The surface this binder covers is an exposed strand and its neighbouring loops, with a short stretch of helix to one side, on a Uma2 family endonuclease from Gemmatimonas. The sequence shown may be just one domain of that protein. All structures and binding changes here are computational predictions, not laboratory observations.

The target: MAMPALEQRRWTAAEVQNLPEEPGKRFECVDGELLVSPSPALAHQIALALLMTALNDYARQGQRALILPAPLDYVLDTYTVVQPDITVVPTPAGRAPTRNEAPEAAVLFVEILSPSTARYDRVVKRRRYQREGIEYWIVDVESRLIERWLGGDERPEILTEQLGWQLSGHEAAFSLDVVDYFARVHGER

The starting design, a 63-residue minibinder: MELEEDSKKLFKRLLAYIRSAISGGSKVTVAAYEDKEKKRLTIFVIEKKDGKTRQRIVVLKLK

Structure prediction before any mutation:
Amino acid sequence: MAMPALEQRRWTAAEVQNLPEEPGKRFECVDGELLVSPSPALAHQIALALLMTALNDYARQGQRALILPAPLDYVLDTYTVVQPDITVVPTPAGRAPTRNEAPEAAVLFVEILSPSTARYDRVVKRRRYQREGIEYWIVDVESRLIERWLGGDERPEILTEQLGWQLSGHEAAFSLDVVDYFARVHGER
Amino acid sequence: MELEEDSKKLFKRLLAYIRSAISGGSKVTVAAYEDKEKKRLTIFVIEKKDGKTRQRIVVLKLK
């Protein structure tokens, strides 16, 4: 998936953020490699909405995190700006930041796969997020599974039945019925 | 506070962006959170222009 030689130059986050807006396009870069993504399909939007609801229901119990959807530019370094489908940031104060407060650094990124960007999500973004120490979930709507990557993992955890996750400082664990989730995404419930 | 070298570069670019946005008529809000234990400074930037809002989070690393 490498671009021709002319596109092999190293993009900065600033350059990507200054690209002209194009309807139906999302621009990111990871370690200087430009990534162009199309508008998400309906199934992607449903998968996003349902997962956001589940995560927000969990976060509401203890108010220890904000669950933030794209679009949101997240700049990790001079050569990396991403727009994860979901960004989870801790709020240990037990409340959301006011509009004059910055959130803490993210602890979890979630990407919902589209066919055109799947390799970048699984290889390019995965390696970068592991290096940063951010937990990473890849939601594969077609295969009805979630891949989970932690910083030291050589292989993903593949989740097809239940996804459990513990937010630091939260009393209860998050639990997602993966079978039910994908059934709802696909209109079967 | 001393930023890592890449973060110094990133911060200079962020300041240039903010100056350009204000000069171009945008309203810009900036907030920061410092995590001294993890040596991170998270900057939240909101730009509003012509009814559009653009938000970004920038992570700077401290020595």

The binder's third strand pairs with the target's strand at Asp73 and Val75. Its first two strands face the target loop from Arg99 to Ala105, and its helix lies by the target's Asp77 and Thr78. Each variant is compared with the parent sequence, meaning the best design so far.

Glutamate in place of Phe44, on the binder's second strand, is predicted to strongly disfavor binding. The phenylalanine rests against the target's Ala102 and Pro103, and without it the model finds no reliable way to seat the binder. A charged group is probably a poor cover for this nonpolar patch.

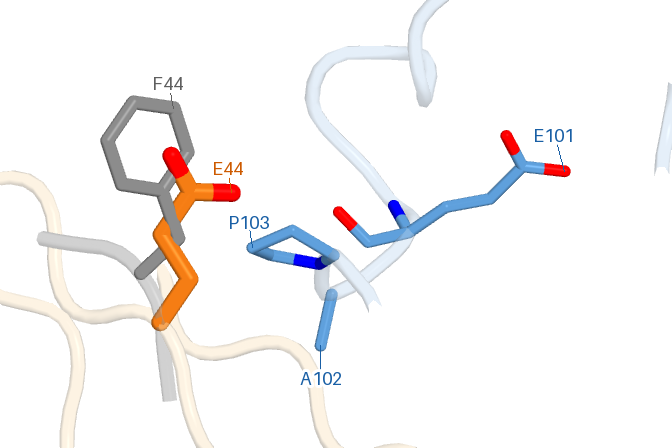
Glutamate in place of Phe44 by the target's Glu101, Ala102 and Pro103, with the old side chain gray, the new one orange and the target's residues blue. Only one of the repeated predictions is pictured each time, with dashes for its possible hydrogen bonds; the text follows the consensus of the predictions, so the two can differ.

Carrying valine in place of Ala31, on the first strand, the binder is modelled as impaired in binding. Alanine touches the target's Glu101 and Ala102, and valine reaches Asn100 as well. The extra contact brings no benefit, perhaps because a branched side chain sits less easily against this loop.

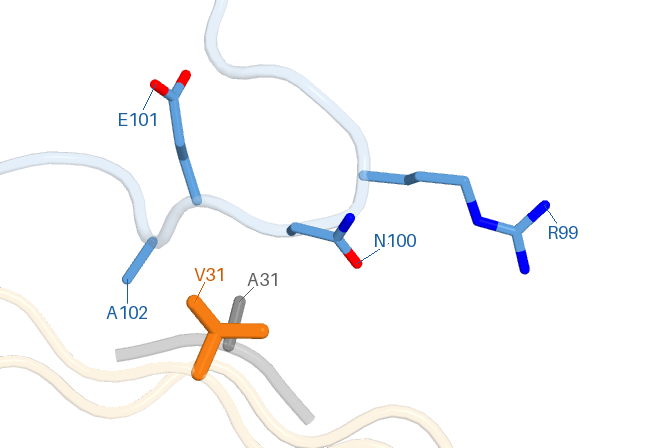
Valine in place of Ala31, beside target residues Arg99 to Ala102.

Predicted binding strength with lysine in place of Tyr33, further along that strand, is higher than for the parent sequence. Both side chains lie against the target's Ala102 and Glu104, but the tyrosine's hydrogen bond to Glu104 becomes a salt bridge. A positive charge plausibly suits this acidic spot, especially with the binder's own Asp35 nearby. Lys33 is carried forward.

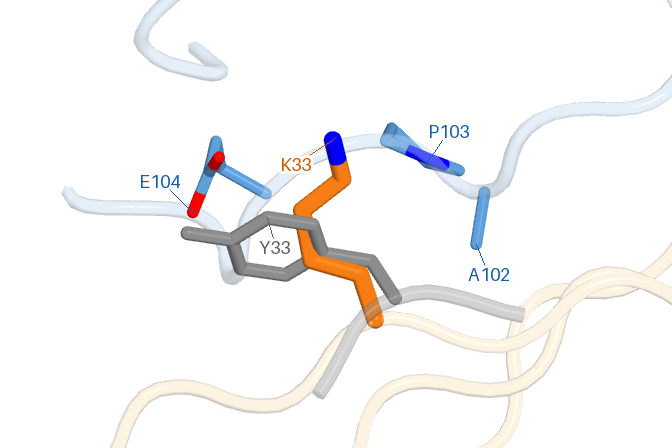
Lysine in place of Tyr33, with the target's Ala102, Pro103 and Glu104.

The variant with valine in place of Ala31, now alongside Lys33, is predicted to bind more weakly than the parent sequence. Valine again adds contact with the target's Asn100, and Lys33 picks up Pro103, but neither makes the swap worthwhile. Alanine stays.

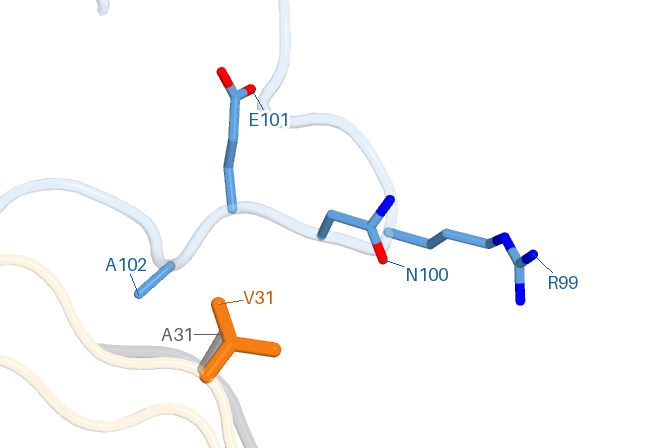
Valine in place of Ala31 in the Lys33 background, near target residues Arg99 to Ala102.

The prediction is that valine in place of Thr42, on the second strand, strengthens binding. Threonine only grazes the target from Ala102 to Ala105, whereas valine settles against Ala105. The two are nearly the same shape, so the gain likely comes from offering a methyl rather than a hydroxyl to a nonpolar neighbour. Val42 joins the parent sequence.

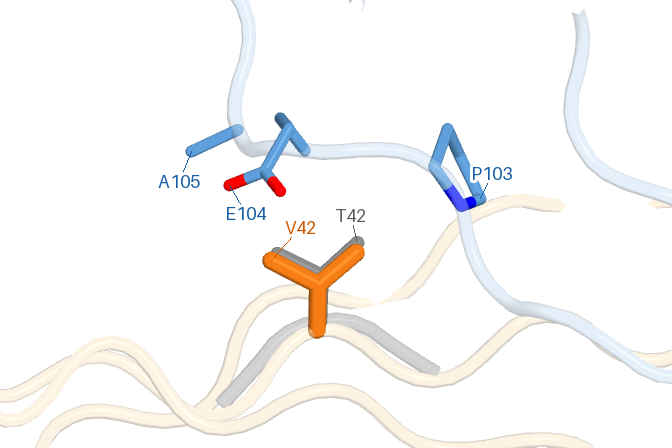
Valine in place of Thr42, next to the target's Pro103, Glu104 and Ala105.

Together, lysine in place of Asp6, glutamine in place of Leu10, aspartate in place of Arg56 and valine in place of Ile57 are predicted to strongly disfavor binding. No dependable bound arrangement emerges. In the parent sequence, Asp6 hydrogen bonds to the target's Thr78, Leu10 covers Val75 and Asp77, Arg56 bonds to the target's Gln17, and Ile57 nestles among Leu72, Tyr74 and Pro103. Reduced nonpolar cover could be responsible, as could a new negative charge near the target's Asp73, but the swaps cannot be separated.

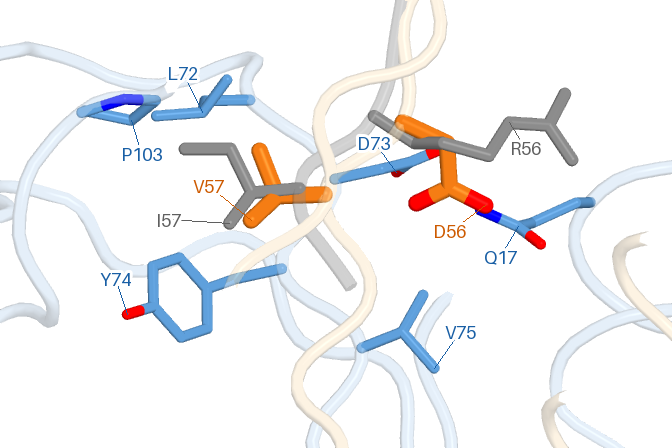
Valine in place of Ile57 and aspartate in place of Arg56, laid onto the parent's pose by the target's Gln17, Leu72 to Val75 and Pro103.

Carrying alanine in place of Leu10, leucine in place of Arg13, threonine in place of Ala31 and arginine in place of Lys61, the binder is greatly impaired in predicted binding. Ala10 makes a backbone hydrogen bond to the target's Thr78 but gives up leucine's packing against Val75 and Asp77. Thr31 bonds to the backbone of the target's Ala102, Arg61 keeps the lysine's contacts, and position 13 remains peripheral. The binder's Lys52 also loses its salt bridge to Glu21. Shrinking Leu10 is a reasonable suspect, though an unproven one.

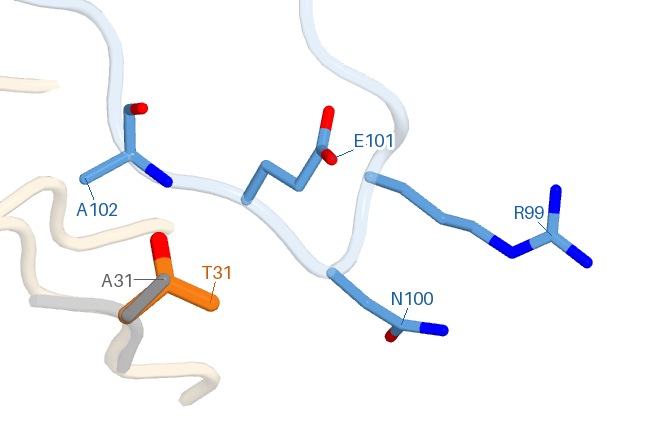
Threonine in place of Ala31, beside target residues Arg99 to Ala102.

With isoleucine in place of Lys9, histidine in place of Arg13, arginine in place of Lys33 and glutamate in place of Gln55, computed binding seems about level with the parent sequence. Arg33 preserves the salt bridge to the target's Glu104 and adds a hydrogen bond to the Ala102 backbone. His13 meets the target's Thr12 and Ala14, while Glu55 hardly reaches Asp73. Ile9 gives up a hydrogen bond to the target's Tyr79, and the Lys52 salt bridge goes too. Gains and losses may cancel, and none of these swaps is kept.

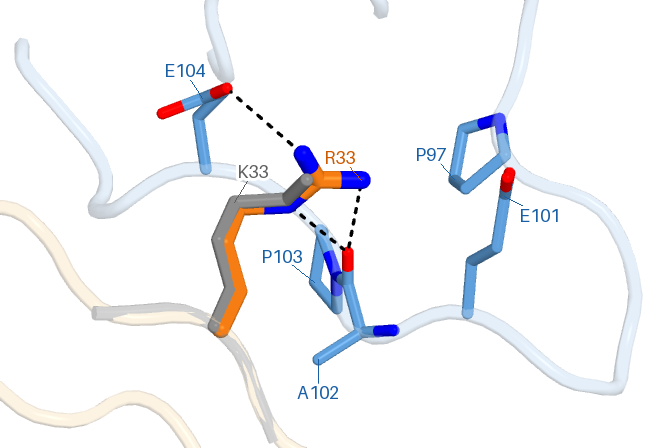
Arginine in place of Lys33, with the target's Pro97 and Glu101 to Glu104.

The variant with arginine in place of Lys9, glutamate in place of Leu10, serine in place of Phe44 and glutamine in place of Lys61 is expected to bind far more weakly than the parent sequence. The model cannot place it with confidence. It removes nonpolar cover from the target's Val75 and Pro103, puts an acid near Asp77, and discards the charge that pairs with Glu132. Any of these could contribute.

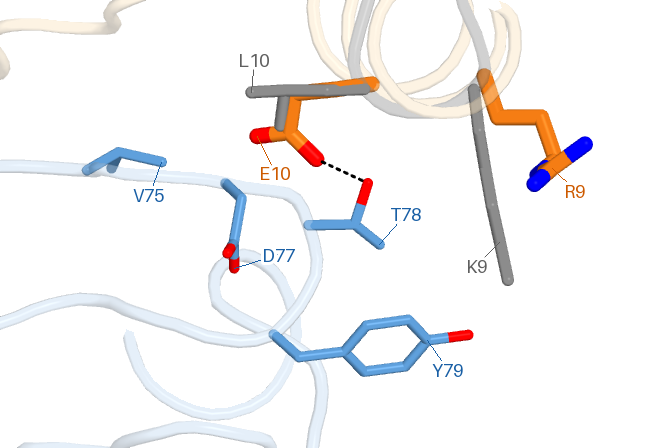
Glutamate in place of Leu10 and arginine in place of Lys9, near the target's Val75, Asp77, Thr78 and Tyr79.

The expectation is that threonine in place of Ala31, on its own, weakens binding. Like valine, it extends to the target's Asn100. Here it makes no hydrogen bond to the loop, and the binder's Lys52 loses its salt bridge to Glu21. In this background, branching at position 31 again appears unhelpful.

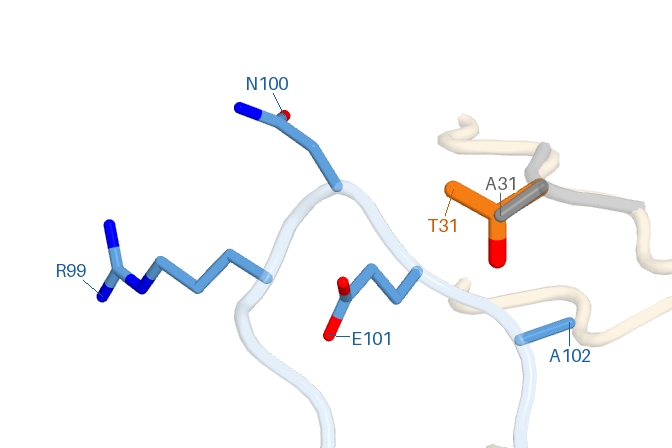
Threonine in place of Ala31 as a single swap, by target residues Arg99 to Ala102.

As a set, glycine in place of Asp6, isoleucine in place of Leu10, lysine in place of Ala31 and leucine in place of Phe44 strongly disfavor binding in the model, which yields no trustworthy complex. Glycine has no side chain to bond with the target's Thr78, and lysine is long for a site that holds alanine. Positions 10 and 44 stay nonpolar but change shape. Which swap matters most is unresolved.

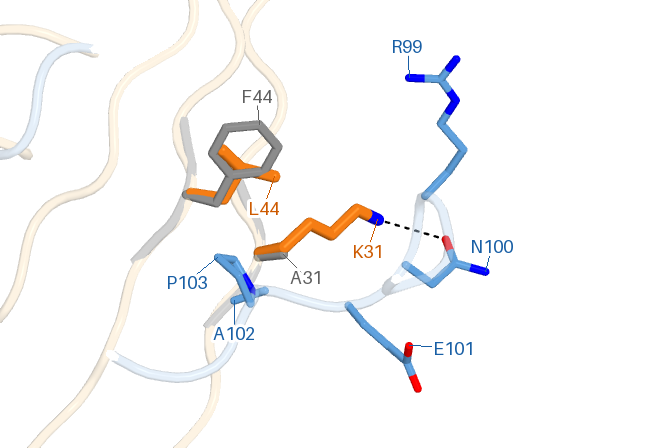
Lysine in place of Ala31 and leucine in place of Phe44, along target residues Arg99 to Pro103.

Carrying serine in place of Arg13, glutamine in place of Tyr17, threonine in place of Ala31 and methionine in place of Gln55, the binder is improved in predicted binding. Where tyrosine had no lasting contact, the binder's Gln17 touches the target's Ala14 and hydrogen bonds to the target's own Gln17. Met55 extends the backbone pairing at Asp73, Thr31 bonds to the backbones of Glu101 and Ala102, and Ser13 stays at the margin. The binder's Arg54 gains a salt bridge to Asp73, while Arg56 and Lys61 lose hydrogen bonds to the target's Gln17 and Leu76, respectively.

Since threonine alone fared worse, its value may depend on its companions, or they may simply outweigh it. No one swap can take the credit, and all four are carried forward.

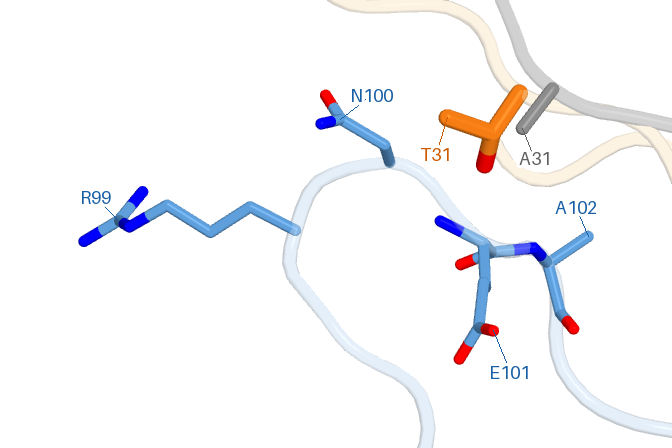
Threonine in place of Ala31 within this combination, facing target residues Arg99 to Ala102.

Modelled binding strength with phenylalanine in place of Val59, on the third strand, is lower than for the parent sequence. The ring keeps valine's contact with the target's Tyr74 and its backbone pairing with Val75, and reaches on to Leu76 and Glu132. However, the binder's Leu10 and Gln17 lose hydrogen bonds, even as Arg56 regains one. The added bulk may nudge the helix out of position.

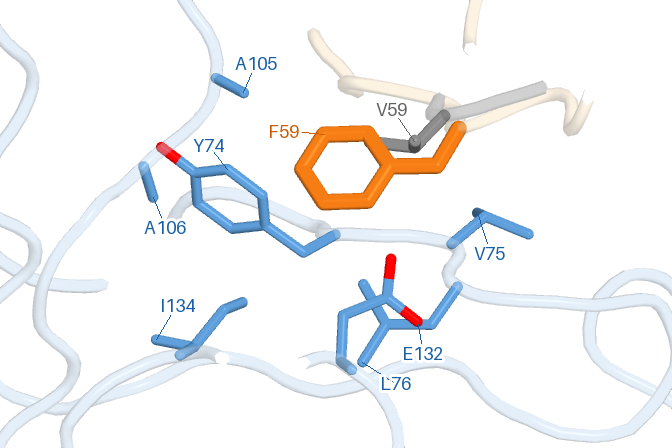
Phenylalanine in place of Val59, among the target's Tyr74 to Leu76, Ala105, Ala106, Glu132 and Ile134.

The variant with leucine in place of the binder's Gln17 is expected to bind on par with the parent sequence. The leucine leans against the target's Gln17 instead of hydrogen bonding to it. The binder's Arg56 takes up that bond and forms a salt bridge with Asp73, which may compensate, while Arg40 loses a hydrogen bond to the Glu132 backbone. Glutamine stays.

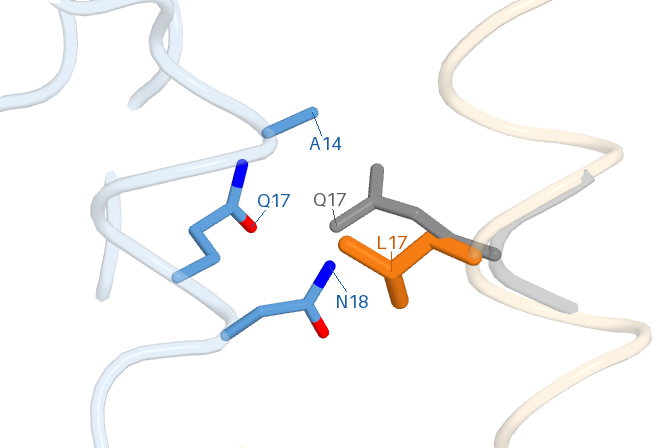
Leucine in place of the binder's Gln17, opposite the target's Ala14, Gln17 and Asn18.

The model suggests that asparagine in place of the binder's Gln17 leaves binding about unchanged. The shorter amide gives up the target's Ala14 and Gln17 and hydrogen bonds to Asn18 instead. No particular hydrogen bond seems essential here, and glutamine is retained.

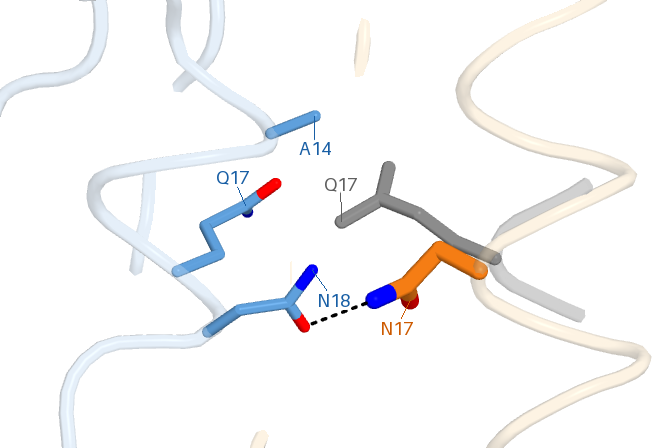
Asparagine in place of the binder's Gln17, opposite the target's Ala14, Gln17 and Asn18.

The best design overall carries Ser13, Gln17, Thr31, Lys33, Val42 and Met55. It is predicted to bind far better than the starting design, with a confidently modelled interface.

Its sequence: MELEEDSKKLFKSLLAQIRSAISGGSKVTVTAKEDKEKKRLVIFVIEKKDGKTRMRIVVLKLK

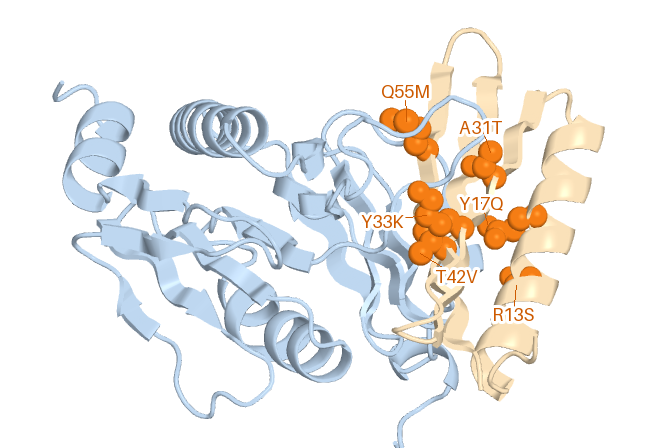
The whole final complex, with the target pale blue, the binder pale orange and side chains that differ from the start as orange spheres.

For this target, the predictions favor a binder strand that pairs with Asp73 and Val75 through positions 55, 57 and 59, with valine preferred to phenylalanine at 59. They favor nonpolar cover for the target's Ala102, Pro103 and Ala105, supplied by Phe44 and Val42, and a positive side chain at 33 facing Glu104. The binder's Arg40, Lys52, Arg54 and Lys61 meet other target acids, though their individual worth is untested. Asp6, Leu10 and Ile57 look worth keeping, on evidence from combined swaps only.

Position 17 accepts glutamine, leucine or asparagine, while 31 does better with alanine than with a lone branched replacement, threonine appearing in an improved design only in company. The predictions argue against an acid at 44, and against adding bulk at 31 or 59 merely to touch more of the target.